Nanobody rounds against a Mycolicibacterium helix-turn-helix protein

An arginine stands out on one helix of the target, a positive charge among leucine, valine and methionine side chains. The target is a helix-turn-helix domain protein from Mycolicibacterium, and the binder is a nanobody. All structures and outcomes here are computed, not measured.

Target sequence: MENTRVDEAAAYFADRLRTLMGGHLAVQPRTGRQRRVTPLSVHRMLQVEHPDLKLSQTQWYRYCNGVASPRLNEVCAVADIFGVTPSYFVRDTHPH

Starting nanobody: EVQLLESGGGLVQPGGSLRLSCAASGRSISLYIMAWFRQAPGKERELVSEISRRGDTNYADSVKGRFTISRDNSKNTLYLQMNSLKPEDTAVYYCNALTRSGGRFYEYWGQGTLVTVSS

Here is the predicted structure of the unmutated complex.
């Protein structure tokens, strides 16, 4: 794969994912402290809810770090996990 | 909502076996993806094994063939059978429950049980 300069889409996906993960909680009852959903917990959910993706943990972390762009079906699966539309992860860019 | 309590940890010699239990209360474990994690001193917590709501299992490469995750929904209990233990398996083992509802993740942890594998 050529390392193109289309990192903007990869970075956008990673940023939107980070925002969604920050909005989800594991409650600590005695402190009320919010714990974020982690990249690992999302991958665990993808493995069991969308097993046909066959998405390795290594490739998933590349998506989370914005160094690779997910395939369209992977974007759809992540959107399903979080209850958002796939367009949440796709920047509404210039009308090209 | 769900409370998780691990037991069964202890001191064991290399090559030995232990069975960990995670008793759940408040909610049925059938509603969750259940997992065992472990954390050795000075290291990050790592996924050891998980079992989906449908019963599909995954294992870390370092434990495949030696560890078996299982659950008994009637006893609301998750198990980890650990065989052929190595010093590298020494860690605090944590029970974990994960579910998704309304686009949100709900994740719960037990307090942990210590496993020490030493001569």
């Amino acid at each position: 794969m050529e390392n193109t300069r289309v990192d903007e889409a990869a970075a956008y996906f990673a940023d939107r994912l980070r925002t969604l993960m920050g909005g989800h909680l594991a409650v600590q009852p005695r402190t009320g402290r919010q714990r974020r959903v982690t990249p690992l917990s999302v991958h665990r959910m993808l493995q069991v809810e969308h097993p046909d993706l066959k998405l390795s943990q290594t490739q998933w972390y590349r998506y989370c770090n914005g160094v690779a762009s997910p395939r369209l079906n992977e974007v759809c699966a992540v959107a399903d996990i979080f209850g958002v539309t796939p367009s949440y992860f796709v920047r509404d860019t210039h009308p090209h | 909502e769900v409370q998780l309590l691990e037991s069964g940890g202890g001191l064991v010699q290399p090559g030995g076996s232990l069975r960990l239990s995670c008793a759940a209360s408040g909610r049925s474990i059938s509603l969750y993806i259940m997992a065992w994690f472990r954390q050795a001193p000075g290291k990050e917590r790592e996924l050891v094994s998980e079992i989906s709501r449908r019963g599909d299992t995954n294992y870390a490469d370092s434990v495949k063939g030696r560890f078996t995750i299982s659950r008994d929904n009637s006893k609301n209990t998750l198990y980890l059978q650990m065989n052929s233990l190595k010093p590298e398996d020494t860690a605090v083992y944590y029970c974990n429950a994960l579910t998704r509802s309304g686009g949100r993740f709900y994740e719960y942890w037990g307090q942990g049980t210590l496993v020490t594998v030493s001569s």

Numbering runs sequentially along each chain, without an antibody scheme. Replacements are always in the binder, and each round builds on the incumbent, the best design so far.

Round 1 makes Gly103→Pro in CDR3. The starting design cannot be placed reliably on the target, so the glycine has no assignable contacts. The replacement boosts predicted affinity and is kept. A defined complex appears, with the proline against target His24 and Phe82. Its ring probably stiffens the loop while offering those side chains a nonpolar surface.

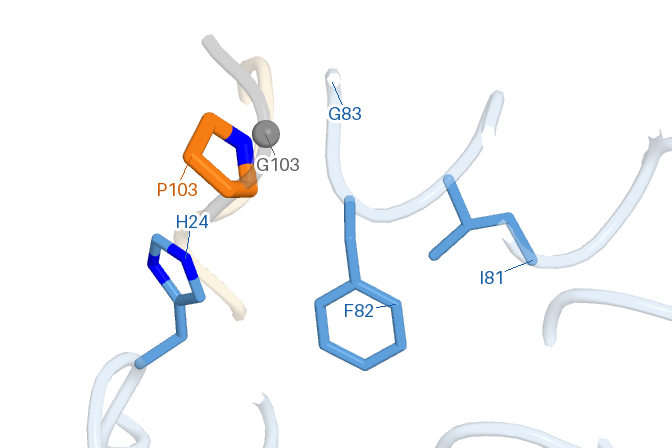
Gly103→Pro near target His24, Ile81, Phe82 and Gly83, with the old side chain gray, the new one orange and target residues blue. Each close-up shows one of several predicted models, with close polar atoms joined by dashes; only those that persist from model to model count as bonds in the text.

Round 2 tries Arg100→Asn in CDR3. The arginine lies against target Met45 and Ile81, forms salt bridges with Glu49 and Asp80, and hydrogen-bonds to the Ile81 backbone. Relative to the incumbent, modelled binding deteriorates. The pose becomes uncertain, suggesting that this version of the binder relies on the arginine's reach and charge.

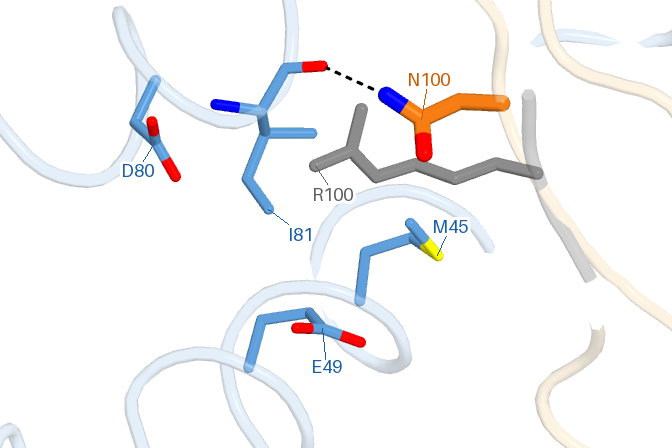
Arg100→Asn near target Met45, Glu49, Asp80 and Ile81.

Round 3 combines Tyr32→Leu/Arg100→Leu/Glu107→Phe. Tyr32, in CDR1, has no consistent partner; Arg100 has the contacts just described; Glu107, in CDR3, pairs with target Arg35 and Arg44. The set greatly weakens the predicted association. No dependable pose remains. Exchanging charged residues for hydrophobic ones is a plausible cause, though the replacements cannot be judged separately.

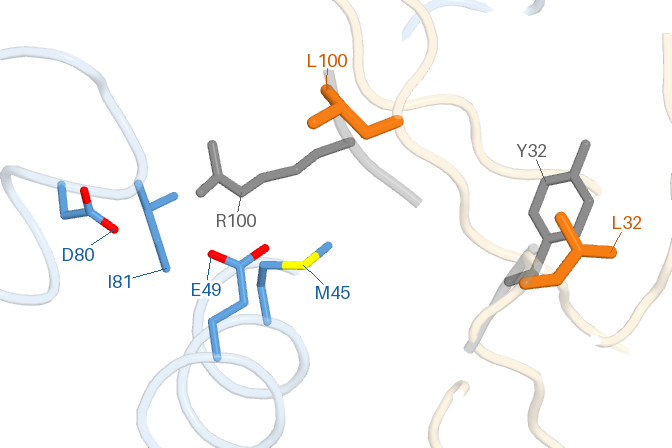
Arg100→Leu and Tyr32→Leu laid onto the earlier pose, with target Met45, Glu49, Asp80 and Ile81.

Round 4 makes Ile33→Leu/Arg100→Asn/Phe105→Leu. Ile33, in CDR1, touches target Met45 and Val48; Arg100 still bridges to Glu49 and Asp80; Phe105, in CDR3, covers Val37, Ser41, Val42, Met45 and Ile81. This variant is predicted to outperform the incumbent, and succeeds it.

The pose shifts. Leu33 meets target Arg44 and Val48, Asn100 rests on Met45, and Leu105 sits among Val37, Val42, Met45, Ile81 and Phe82. Binder Glu107 gains a hydrogen bond to target Ser41, while binder Pro103 and Tyr108 lose their packing against target His24 and Pro29, respectively. Asn100 was a setback alone, so its value seems to depend on the accompanying leucines or the new pose.

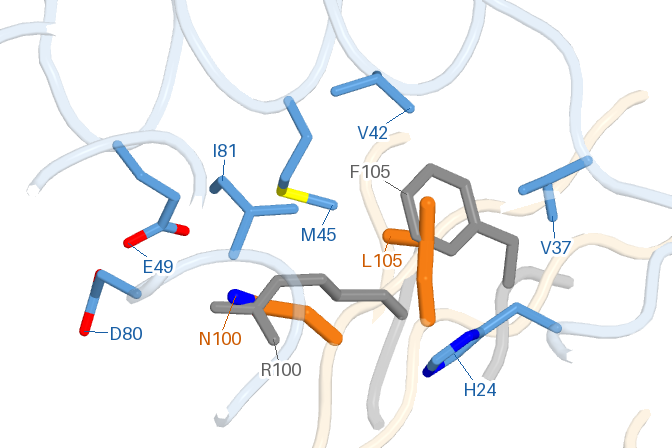
Phe105→Leu and Arg100→Asn near target Val37, Val42, Met45, Glu49, Asp80 and Ile81.

Round 5 tests Leu98→Tyr/Asn100→His/Glu107→Asp, all in CDR3. Leu98 nestles against target Ser41, Arg44 and Met45; Asn100 touches Met45; Glu107 bonds to Ser41 and Arg44. I'd call this a heavy loser for predicted binding. The binder no longer settles into a clear position. The rings may crowd the helix, or the shorter acid may fall short of its partners.

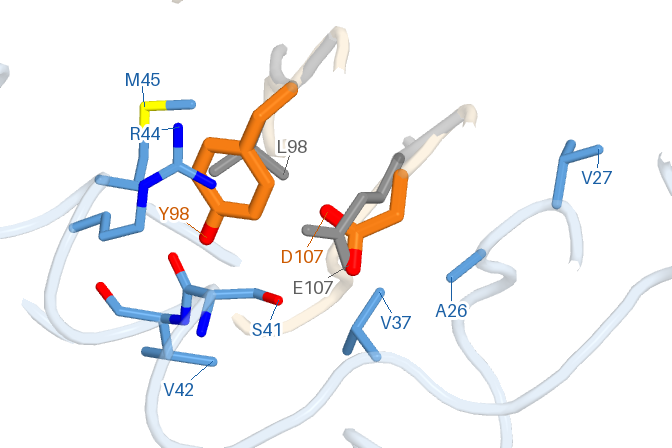
Glu107→Asp and Leu98→Tyr laid onto the earlier pose, with target Ser41, Arg44 and Met45.

Round 6 pairs Met34→Trp/Pro103→Asn. Met34, in CDR1, only grazes target Arg44, and Pro103 now just brushes Phe82 and Gly83. Computed binding suffers badly. Trp34 finds no lasting partner, and Asn103 skims target His24, Phe82 and Gly83. In a shifted pose, binder Tyr32 reaches target Met45 and the Leu105 backbone bonds to target His24, but framework Phe37 leaves target Leu40. Position 34 usually faces a nanobody's core, so tryptophan may distort the binding face.

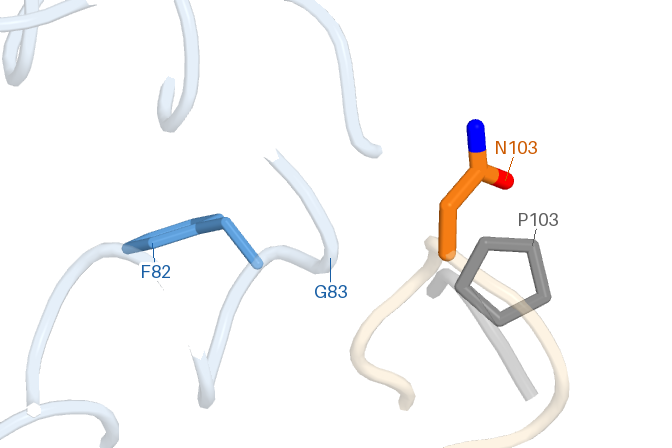
Pro103→Asn near target Phe82 and Gly83.

Round 7 makes Glu107→Gly, at the residue that hydrogen-bonds to target Ser41 and pairs with Arg44. The replacement severely compromises predicted affinity. No trustworthy pose is found. As a lone change, it suggests that the glutamate anchors the loop, although glycine's flexibility may add to the loss.

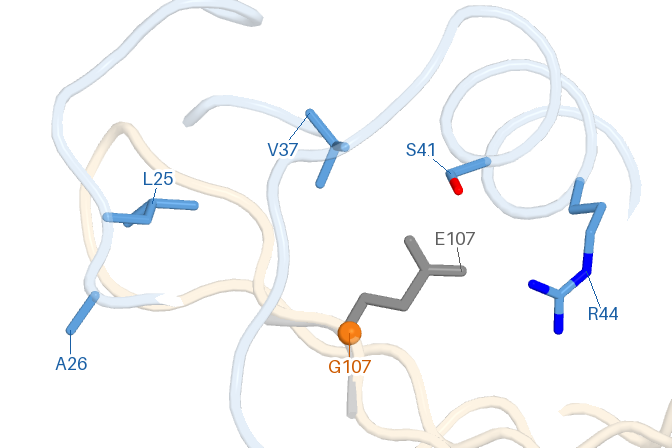
Glu107→Gly near target Val37, Ser41 and Arg44.

Round 8 joins Met34→Asp/Ser52→Leu. Met34 lightly touches target Arg44, and Ser52, in CDR2, lies against Val48. Against the incumbent, modelled binding deteriorates sharply. The placement becomes unreliable. A charge at a normally buried position could unsettle the fold, or leucine could be too large beside target Val48.

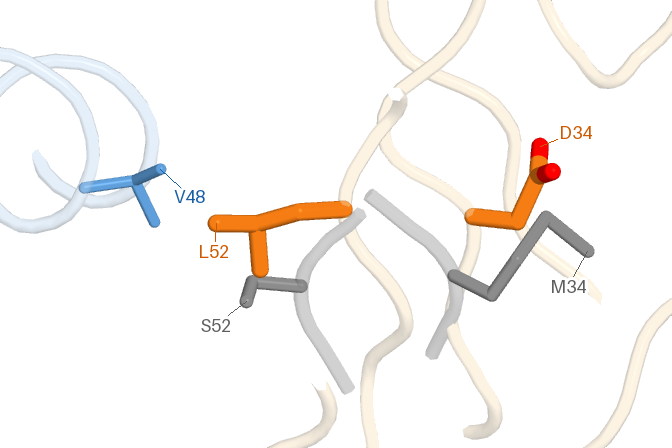
Ser52→Leu and Met34→Asp, with target Val48.

Round 9 tries Ser52→Gly/Leu105→Phe. Ser52 contacts target Val48, and Leu105 fills the patch of Val37, Val42, Met45, Ile81 and Phe82. The pair weakens the predicted association. Gly52 hardly reaches Val48, while Phe105 keeps the patch and adds Ser41. The pose moves: binder Glu50 packs against target Arg44, but Glu107 loses its bond to target Ser41. The larger ring may displace the loop, though the glycine could equally be responsible.

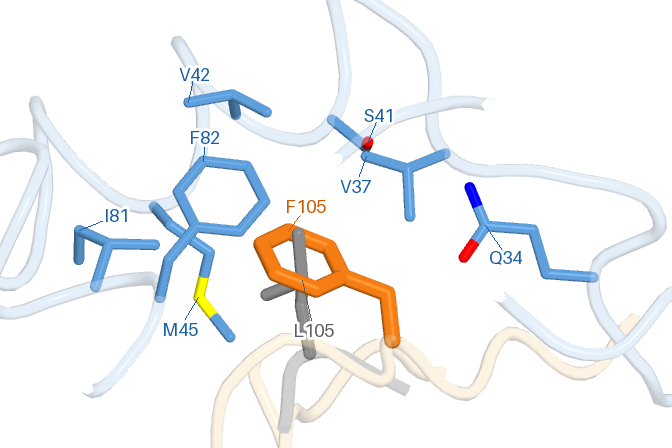
Leu105→Phe near target Val37, Ser41, Val42, Met45, Ile81 and Phe82.

Round 10 makes Glu50→Leu in CDR2, where the glutamate forms a salt bridge with target Arg44. The incumbent is expected to be much the better binder. The variant has no well-defined pose. Leucine cannot offset the arginine's charge, so Glu50 appears to matter even with Glu107 still present.

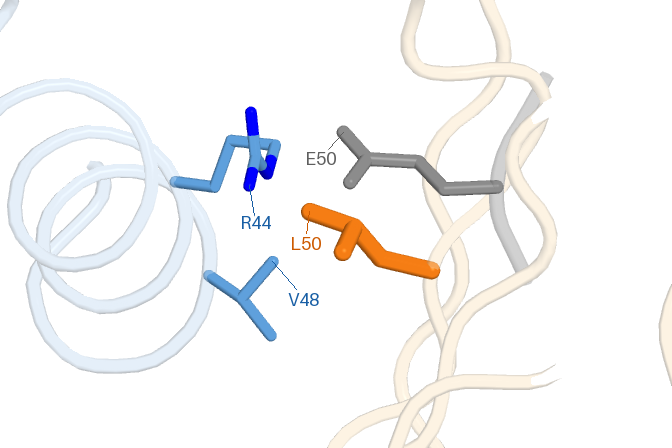
Glu50→Leu near target Arg44 and Val48.

Round 11 tests Asn96→Asp at the base of CDR3, where the asparagine hydrogen-bonds to target Arg44. I'd call it roughly neutral for predicted binding, and the incumbent stays. Asp96 forms salt bridges with target Arg35 and Arg44. Binder Glu107 adds packing and a backbone hydrogen bond with target Arg35, and binder Tyr108 meets target Gln34. These gains bring no clear benefit, perhaps because gathering another acid there has its own cost.

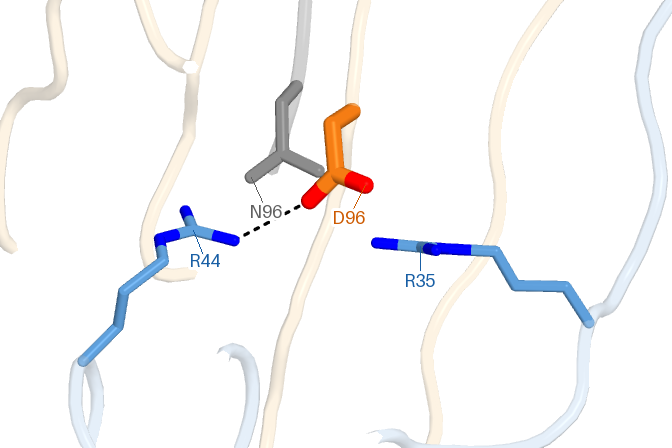
Asn96→Asp near target Arg35 and Arg44.

Round 12 makes Pro103→His, at a proline only loosely touching target Phe82 and Gly83. Computed binding improves, and this becomes the incumbent. His103 lies properly against both residues and hydrogen-bonds to the backbone of target Asp80. An imidazole likely suits this helix end because it offers a flat face and a hydrogen-bond donor together.

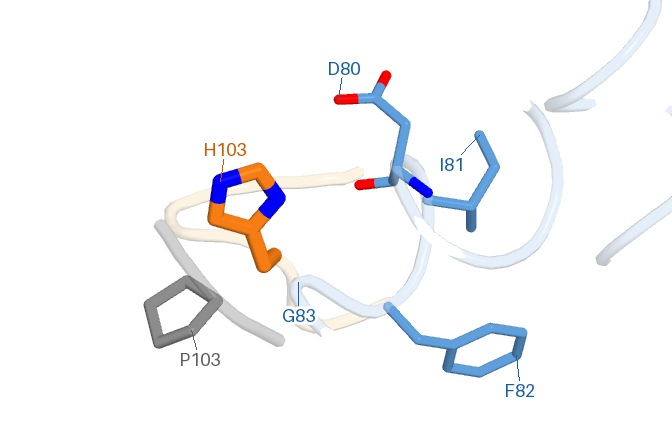
Pro103→His near target Asp80, Ile81, Phe82 and Gly83.

Round 13 tries Leu105→Ile. In this incumbent, the leucine contacts target Val37, Val42, Met45 and Ile81. The replacement greatly compromises predicted affinity. The pose shifts, and isoleucine keeps the other partners but loses Met45. The two side chains are the same size, so branching next to the backbone probably spoils the fit.

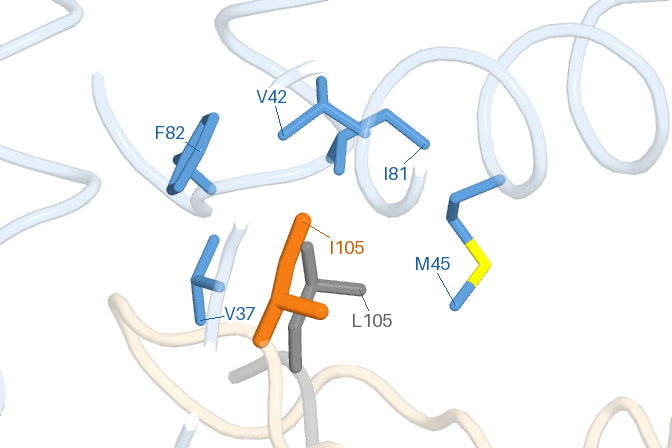
Leu105→Ile near target Val37, Val42, Met45, Ile81 and Phe82.

Round 14 combines Glu50→Tyr/His103→Tyr. Glu50 pairs with target Arg44, while His103 bonds to the Asp80 backbone and rests against Phe82 and Gly83. Modelled binding falls far below the incumbent's. No convincing pose survives. Given round 10, losing the acid could be explanation enough, which leaves Tyr103 unjudged.

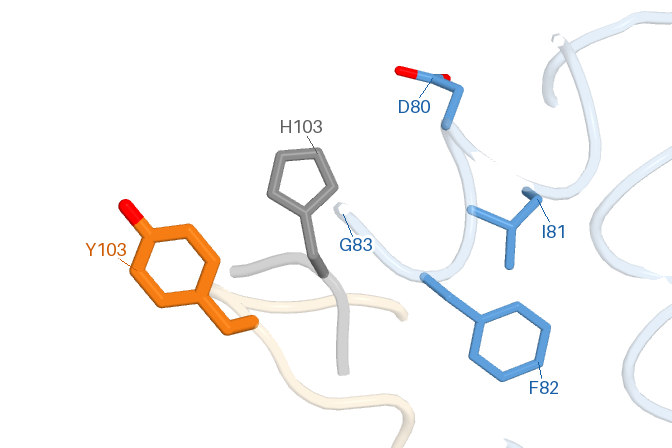
His103→Tyr laid onto the earlier pose, with target Asp80, Ile81, Phe82 and Gly83.

Round 15 makes Asn100→Ser. The asparagine now touches target Met45 and hydrogen-bonds to Glu49 and the Ile81 backbone. The change weakens the predicted association. Serine makes only glancing contact with Met45 and Ile81, and is apparently too short to keep the hydrogen bonds.

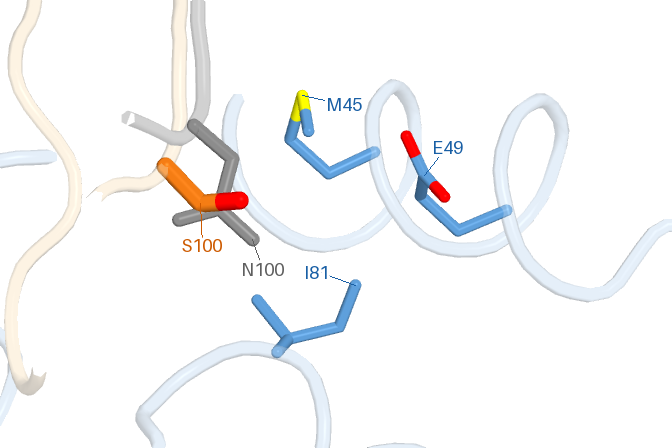
Asn100→Ser near target Met45, Glu49 and Ile81.

Round 16 pairs Arg53→Ile/Thr99→Ile. Arg53, in CDR2, has no regular target contact, and Thr99, in CDR3, just grazes target Met45. The variant is predicted to outperform the incumbent, and is kept. Ile53 still has no partner and Ile99 still only grazes Met45, so the contacts do not explain the gain.

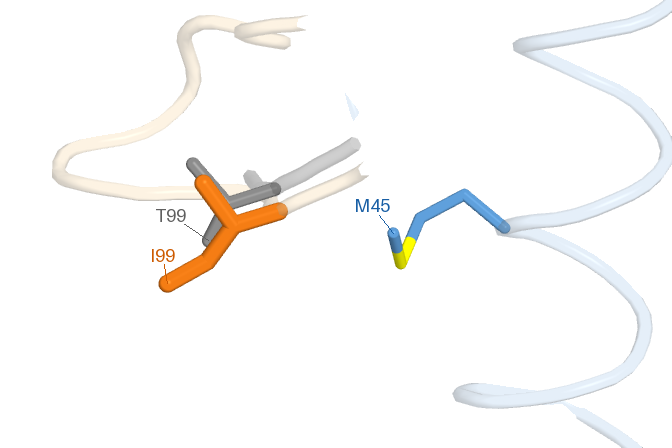
Thr99→Ile near target Met45.

The best design overall carries Ile33→Leu/Arg53→Ile/Thr99→Ile/Arg100→Asn/Gly103→His/Phe105→Leu. It is predicted to bind far better than the start, with a confidently modelled interface.

Final nanobody: EVQLLESGGGLVQPGGSLRLSCAASGRSISLYLMAWFRQAPGKERELVSEISIRGDTNYADSVKGRFTISRDNSKNTLYLQMNSLKPEDTAVYYCNALINSGHRLYEYWGQGTLVTVSS

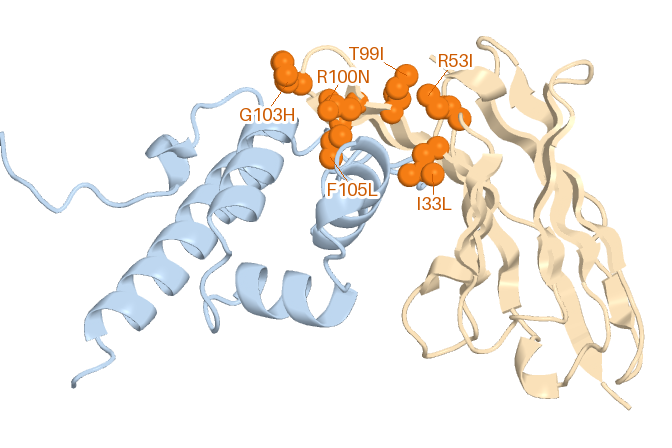
The final complex, with the target pale blue, the binder pale orange and side chains differing from the start as orange spheres.

The predictions favor a binder that surrounds target Arg44 with glutamates at positions 50 and 107 and a hydrogen-bonding partner at 96, where asparagine and aspartate fare alike. They favor leucine at 105 for the hydrophobic patch of target Val37, Val42, Met45 and Ile81. Binder Leu33, Phe37 and Leu98 cover the helix from target Leu40 to Val48, though none is tested alone. At the edges, the preferred residues are an asparagine at 100 that reaches target Glu49 and a histidine at 103 that bonds to the target Asp80 backbone, with binder Arg104 resting against target His24.

The predictions argue against removing either glutamate, putting isoleucine at 105 or shortening 100 to serine. More tentatively, since these changes come only in combinations, they discourage replacing binder Met34 or Ser52 and putting an aromatic ring at 98.